# Supplementary note: binder variants against a bacterial HAD-superfamily hydrolase (subfamily IA, variant 3)

## The target surface and the starting binder

The surface covered by the binder joins two kinds of chemistry. One part is greasy, built from leucine, methionine, alanine and aromatic side chains on loops and a neighbouring helix; the other is rich in positive charge, with two adjacent arginines at a helix end. The target is a HAD-superfamily hydrolase, and the binder is a nanobody of 124 residues, numbered sequentially along the chain.

Target sequence: MKLVERPKAVFWDIDGTLITTEGLHFEVIRDWCAGHGYLLTEEANIELLGKTMPEKWAILQPRLPAGLTEDAFRADCACAYMAGLRADMMRPGPVAAVKRLHTLGVLQAAVSNGEAPVIEANLRVLGLWELMAFTVCGNDVACGKPAPDPYQEAARRAGLAPHECMAVEDSIVGVTSAVTGGLVTLAWPEADAGAPVELPGATLTLRDDADFPWAAFEA

Starting binder sequence: QVQLQESGGGLVQAGESLRLSCAASGGTSSGDLMGWFRQAPGKEREFVASITLRRGYPYAMDFVKGRFTISRDNSKNTLYLQMNSLKPEDTAVYYCAARNGDKFDTDEEAFQYWGQGTQVTVSS

Modelled complex:
Amino acid sequence: MKLVERPKAVFWDIDGTLITTEGLHFEVIRDWCAGHGYLLTEEANIELLGKTMPEKWAILQPRLPAGLTEDAFRADCACAYMAGLRADMMRPGPVAAVKRLHTLGVLQAAVSNGEAPVIEANLRVLGLWELMAFTVCGNDVACGKPAPDPYQEAARRAGLAPHECMAVEDSIVGVTSAVTGGLVTLAWPEADAGAPVELPGATLTLRDDADFPWAAFEA
Amino acid sequence: QVQLQESGGGLVQAGESLRLSCAASGGTSSGDLMGWFRQAPGKEREFVASITLRRGYPYAMDFVKGRFTISRDNSKNTLYLQMNSLKPEDTAVYYCAARNGDKFDTDEEAFQYWGQGTQVTVSS
């Protein structure tokens, strides 16, 4: 509701925000682990959520046979993810918002803990690659989300102060990153049956796509 | 090595238009990001606008948004800045700049190649 000033840039989280990918990420890592003799359960996967691939490897490595490498893990999982990626995984509301903001001339970028090729594949399957000025990926910063580094780097590249930028996020990890970074933070969680999603620190939390603060961009 | 040559500067009245050109030469895929900076007397050089080669993504800072338009003719390897509704505060030396790689940035230290600059003077 209350954005005091028009944001000069909007920075988008990808996984969970623009595209529903948690199931595919789990399947890819689970299948890779199973091929190497380790059964990754949904409960154990909770430990991996929101982490970079090197961080996931550090957690998984002690549970896997000796001789496997982080490079193989990352390459194999990226390949399998891209092979399984589908356009029908998009979140229509957020994707439509990116397209509309583009017609209004708003600078946009994607900010993700993910790997650069996976980020590109996500944006291409959504038809958004050409609408993003740049991406900030896990390798671009010393510390990924929830550290403020990814959003602060995005603001720096745009030549803007963090408070002039809006982040759009779906998760506690991402909201913490953006808020700590000093950005105006819009939380746009997926609908969750029977359980409220608490995203403390967000400037605004959307429960309905129609509540996107268009008035701040169209004045 | 990429070489950049600006042209099109001059003296104009407030409210008038001017078109700057920057011819790039000396590289095969250099200048993946190209842009314009300006430096007014006694001020630091500041980013004005940029465009990427492969995505063709234009970006301009708010202080010129709606007045300046950046474009690129890849067949001629030439960058343009169309400057409309010029104001006396737009008076500056305008520099063309480029970098290898498509990584977007507005910091002048991210740009590897620079032209000599062209003077734009806007009288009231």

All structures and binding outcomes below are computed by a model; none is measured.

In the starting model, binder CDR2 covers the greasy part. R55 packs against target W129 and hydrogen-bonds to the backbone of M132 and A133, Y57 sits among L107, L131, M132 and A133, and Y59 rests on L107 and hydrogen-bonds to the backbone of A158. Binder CDR3 covers the charged part: D105 and D107 form salt bridges with target R156, T106 hydrogen-bonds to R157 and G159, and F104 lies against A133, F134 and R157. At the edge, framework D62 pairs with target K8. The starting design is the first reference, and a variant replaces it only when predicted to bind better.

## R to K at position 55

Scored the R to K variant at position 55 in CDR2; predicted verdict: detrimental. The reference stays. R55 packs on target W129 and hydrogen-bonds to the backbone of M132 and A133. K55 keeps the positive charge, touches W129 and E130, and bonds to the backbone of W129 and M132, but no longer reaches A133. Lysine's single amine probably replaces arginine's broader hydrogen-bonding group imperfectly.

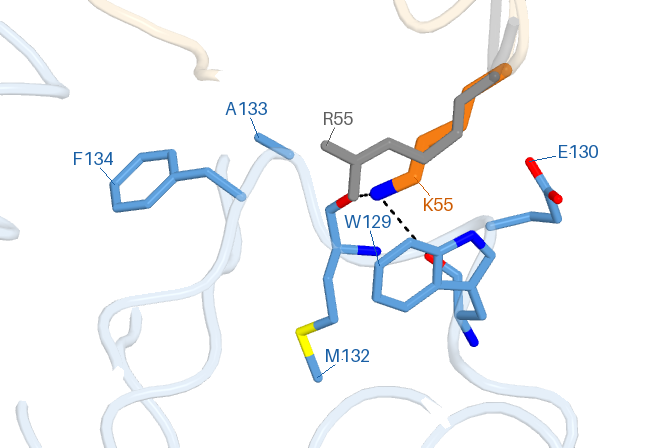
R to K at position 55, with the old side chain in gray, the new one in orange, and target residues W129, E130, M132, A133 and F134 in blue. Here and below, any dashes link polar atoms that lie close in one sampled model; the text counts only contacts that most of the models share.

## R to S at position 54

Basically, R to S at position 54 pushes predicted binding nowhere, and the reference is kept. Neither R54 nor S54, in CDR2, holds a lasting contact with the target. Nearby, binder R55 loses its hydrogen bond to the backbone of A133 and Y57 loses its packing on L131, yet the prediction stays about level. A side chain that makes no contact probably has little to lose here.

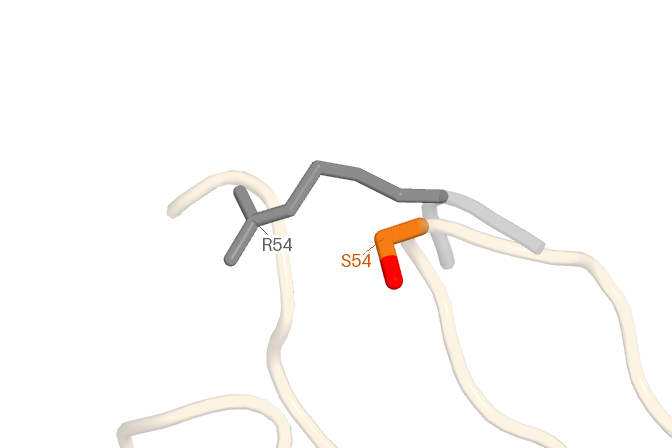
R to S at position 54, where no target residue is close enough to be drawn.

## G to I at position 31

Predicted affinity after G to I at position 31 stands above that of the running best, so I31 is carried forward into the new reference. The position lies in CDR1, and neither the glycine nor the isoleucine makes a steady contact with the target. The modelled contacts therefore do not explain the gain.

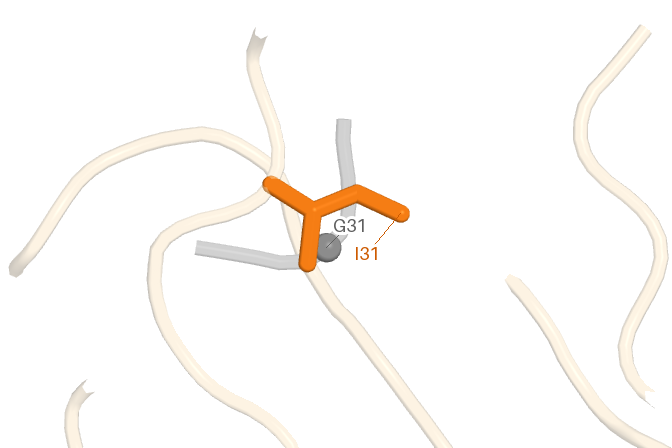
G to I at position 31, where no target residue is close enough to be drawn.

## T to K at position 106

T to K at position 106 renders the binder far less potent at binding the target, by prediction, and the reference is unchanged. In CDR3, T106 pairs backbone to backbone with target R157, while its side chain hydrogen-bonds to the backbone of R157 and G159 and packs against R157 and A158. The model cannot place K106 reliably, so its contacts are unreadable. A long, positive side chain likely fits poorly beside target arginines.

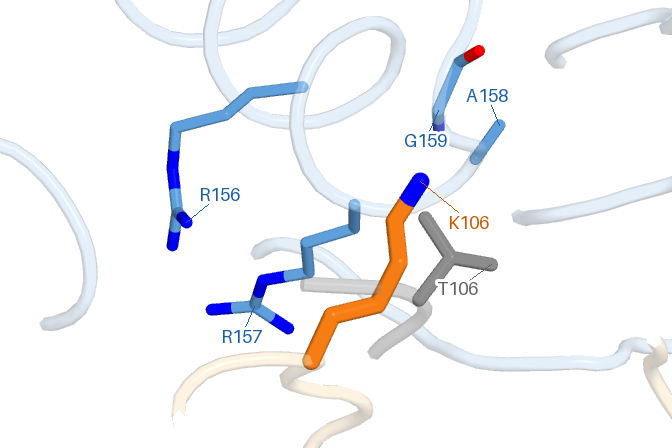
T to K at position 106, with target residues R156, R157, A158 and G159.

## D to Y at position 105

The D to Y change at position 105 is predicted to hurt binding severely, and the reference stays in place. D105, in CDR3, forms a salt bridge with target R156 and packs on R157. No trustworthy position emerges for Y105. Tyrosine is bulkier and carries no negative charge to pair with R156, which plausibly accounts for the loss.

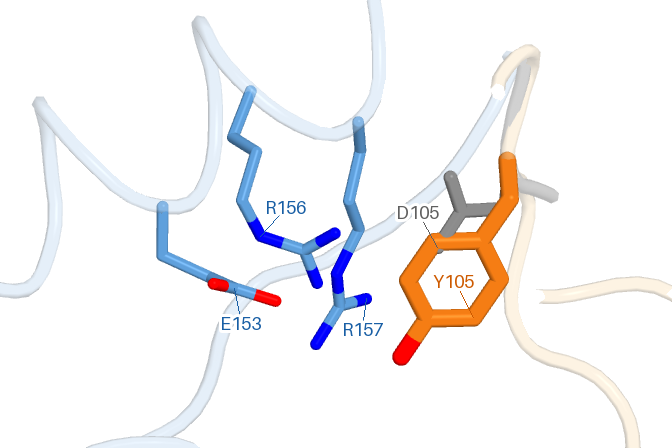
D to Y at position 105, with target residues E153, R156 and R157.

## Y to D at position 59

Binding of this binder to the target, given Y to D at position 59, drops sharply in the prediction; the reference is retained. Y59, in CDR2, lays its ring against target L107. The model is unsure where the variant sits, so nothing can be said of new contacts. A small, charged aspartate presumably cannot replace an aromatic ring against a leucine.

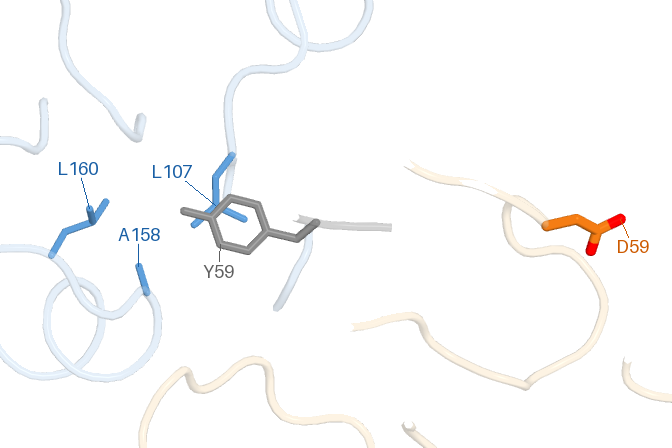
Y to D at position 59, laid onto the earlier design's pose, with target residues L107, A158 and L160.

## R to G at position 55

Scored the R to G variant at position 55; predicted verdict: strongly detrimental. The reference stays. R55 again packs on target W129 and hydrogen-bonds to the backbone of M132 and A133. The modelled placement of the glycine variant is unreliable, but glycine has no side chain with which to make any of these contacts, a likely reason for the large fall.

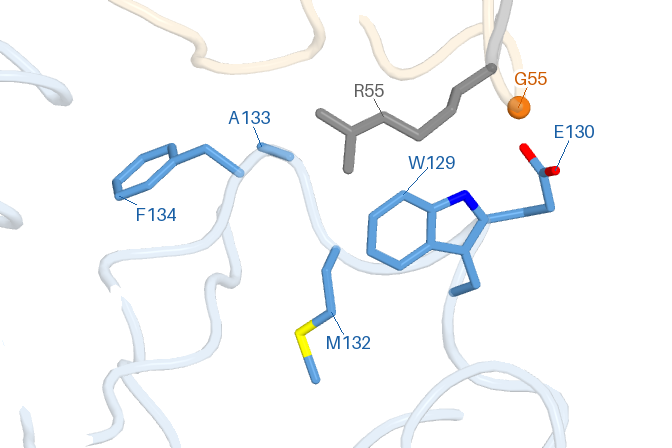
R to G at position 55, with target residues W129, E130, M132, A133 and F134.

## R to H at position 55

Basically, R to H at position 55 pushes predicted binding downward by a wide margin, and the reference does not change. The arginine being replaced makes the same contacts with target W129, M132 and A133. H55 has no dependable modelled position. Histidine is shorter than arginine and mostly uncharged near neutral pH, so it probably cannot cover the same reach.

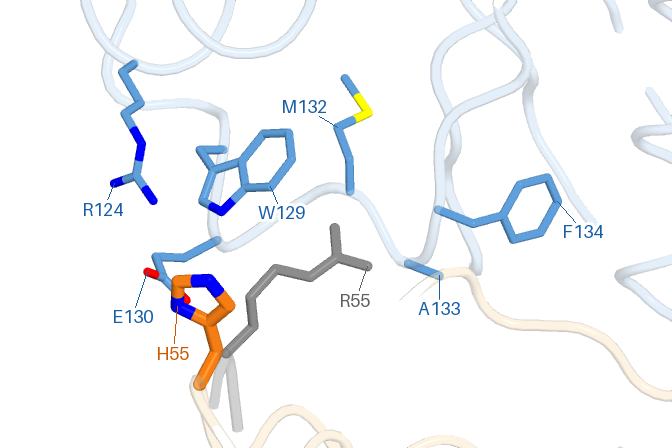
R to H at position 55, with target residues R124, W129, E130, M132, A133 and F134.

## T to R at position 106

Predicted affinity after T to R at position 106 stands far below that of the running best, which is kept. The compact T106 packs on target R157 and A158 and hydrogen-bonds to the backbone of R157 and G159, alongside its backbone pairing with R157. The model settles on no clear arrangement for R106. As with lysine here, size and positive charge next to R156 and R157 are the likely problem.

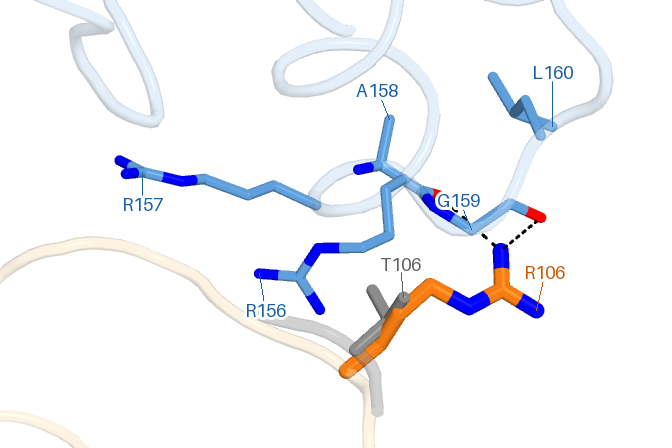
T to R at position 106, with target residues R156, R157, A158, G159 and L160.

## F to E at position 104

F to E at position 104 renders the binder far less potent at binding the target, the model predicts, and the reference remains. F104, in CDR3, places its ring against target A133 and F134. The model offers no firm placement for the glutamate variant. Swapping a greasy ring for a charged, water-loving side chain probably forfeits this packing.

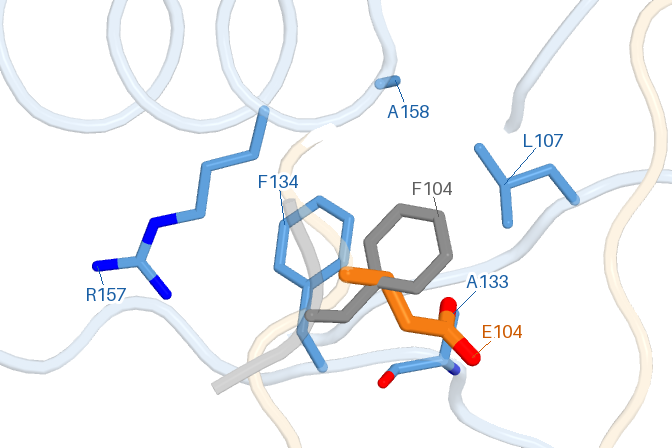
F to E at position 104, laid onto the earlier design's pose, with target residues L107, A133, F134, R157 and A158.

## D to Q at position 105

The D to Q change at position 105 is predicted to hurt binding badly, so the reference carries on. D105 bridges to target R156 and packs on R157. Q105 cannot be located with confidence. Glutamine is polar like aspartate but neutral, so the missing negative charge is a plausible cause.

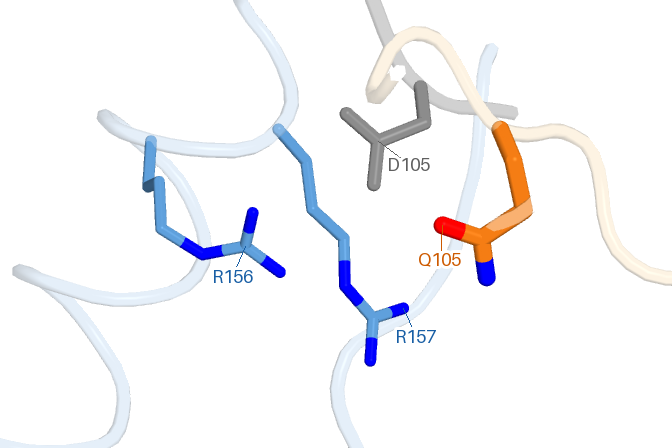
D to Q at position 105, with target residues R156 and R157.

## G to N at position 56

Binding of this binder to the target, given G to N at position 56, rises in the prediction, and N56 joins I31 in the new reference. The position is in CDR2, between two contact residues, yet neither G56 nor N56 holds a steady target contact itself. Binder R55 even loses its hydrogen bond to the backbone of A133. The contacts leave the improvement unexplained.

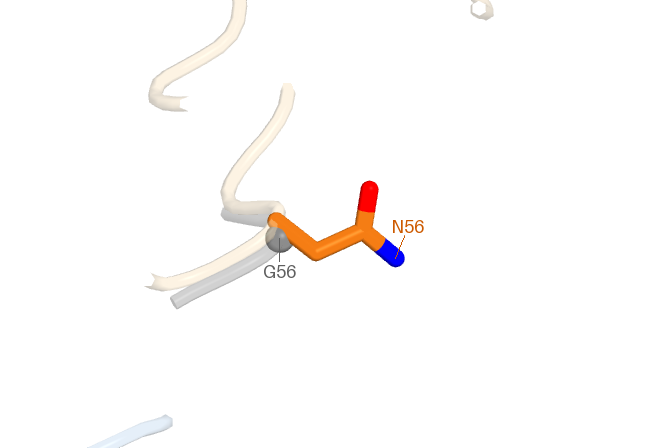
G to N at position 56, where no target residue is close enough to be drawn.

## Y to E at position 59

Scored the Y to E variant at position 59; predicted verdict: strongly detrimental. The reference stands. Y59 packs on target L107 and hydrogen-bonds to the backbone of A158. E59 receives no reliable position. Glutamate is longer than aspartate but still charged and without a ring, so it too is probably a poor partner for L107.

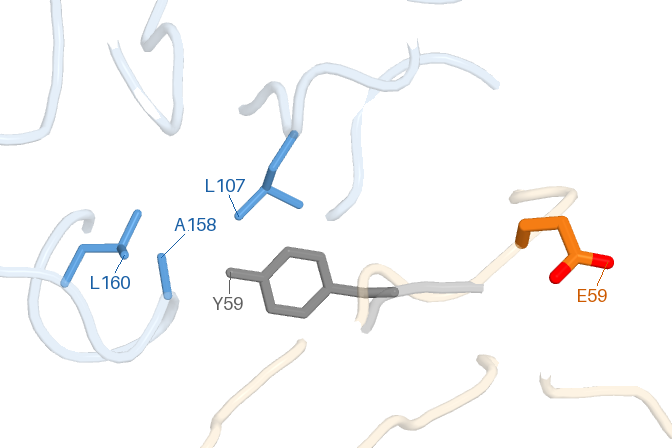
Y to E at position 59, laid onto the earlier design's pose, with target residues L107, A158 and L160.

## D to S at position 105

Basically, D to S at position 105 pushes predicted binding far downward, and the reference is kept. D105 holds a salt bridge with target R156 and packs on R157. S105 can be seen in the model, but it only grazes the two arginines. Serine is small and neutral, so it likely cannot replace the charge pairing.

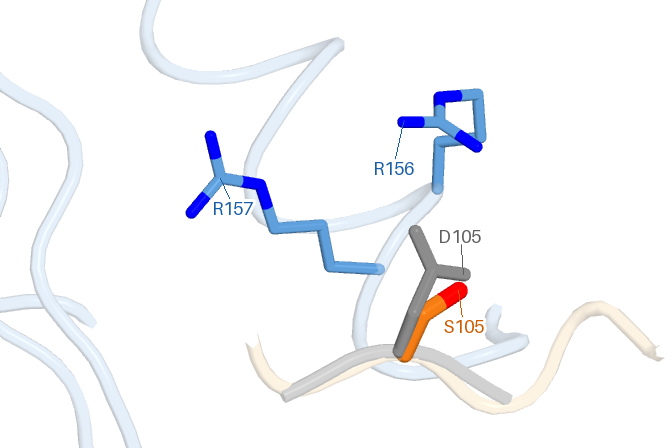
D to S at position 105, with target residues R156 and R157.

## R to I at position 99

Predicted affinity after R to I at position 99 stands above that of the running best, and I99 is carried forward with I31 and N56. The position is in CDR3, and neither side chain has a steady target contact. Elsewhere, binder Y59 gains packing on target A158, and binder K103 no longer sits close to the like-charged R157. Removing a positive charge from a loop that faces target arginines may ease repulsion.

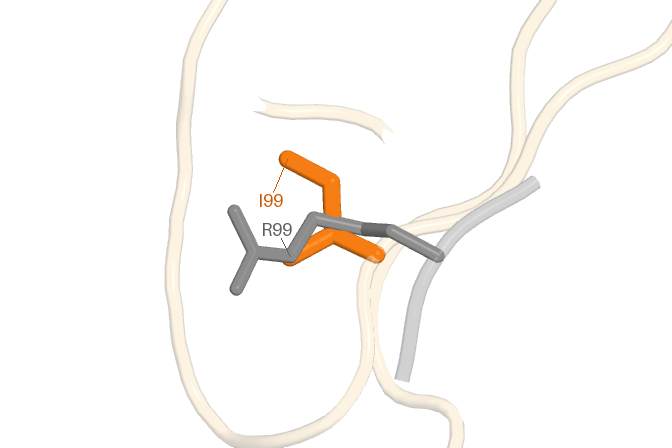
R to I at position 99, where no target residue is close enough to be drawn.

## Y to R at position 57

Y to R at position 57 renders the binder less potent at binding the target, by prediction, and the reference is unchanged. Y57, in CDR2, packs among target L107, L131, M132 and A133 and hydrogen-bonds to the backbone of Q108. R57 makes only glancing contact with H102, E130 and L131. Binder R55 gains a salt bridge with E130 but leaves W129, and F104 loses its packing on R157. A charged chain probably suits this greasy patch less well than an aromatic one.

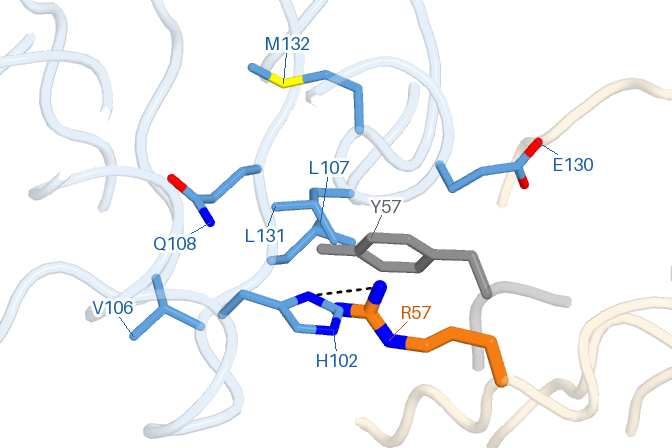
Y to R at position 57, with target residues H102, V106, L107, Q108, E130, L131 and M132.

## The final design

The best design is the last reference, which carries G to I at position 31, G to N at position 56 and R to I at position 99. It is predicted to bind far better than the starting design, and its modelled interface is confident. The main CDR2 and CDR3 contacts are largely those of the start.

Final binder sequence: QVQLQESGGGLVQAGESLRLSCAASGGTSSIDLMGWFRQAPGKEREFVASITLRRNYPYAMDFVKGRFTISRDNSKNTLYLQMNSLKPEDTAVYYCAAINGDKFDTDEEAFQYWGQGTQVTVSS

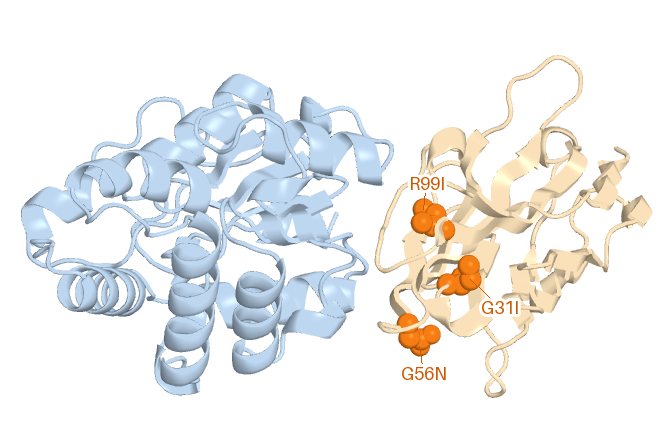
The whole final complex, with the target in pale blue, the binder in pale orange, and the side chains at positions 31, 56 and 99 as orange spheres.

## What this target wants from a binder

The predictions favor a binder that treats the two parts of the surface differently. Against the greasy part, positions 57, 59 and 104 call for aromatic side chains. Y57 and F104 lie against A133 with its neighbours, and Y59 against L107. Acidic replacements at 59 and 104 are predicted to cost a great deal, and arginine at 57 a plainer amount. Other aromatic residues are untested at all three.

Position 55 calls for arginine, which combines packing on W129 with hydrogen bonding to the backbone nearby. Lysine is the mildest loss; glycine and histidine fare much worse.

Against the arginines, position 105 needs a negative charge: tyrosine, glutamine and serine all lose heavily in the model. Glutamate is untested there. D107, which also pairs with R156, and D62, which pairs with K8, look worth keeping, though neither was varied. Position 106 favors small, polar threonine, and long positive side chains are best avoided.

Positions 31, 56 and 99 show that residues without direct contacts can still matter to the prediction. Isoleucine, asparagine and isoleucine are favored there, but the contacts do not explain the first two, and the relief of repulsion at 99 is only a possibility. Position 54, also without contact, tolerates serine with no predicted change.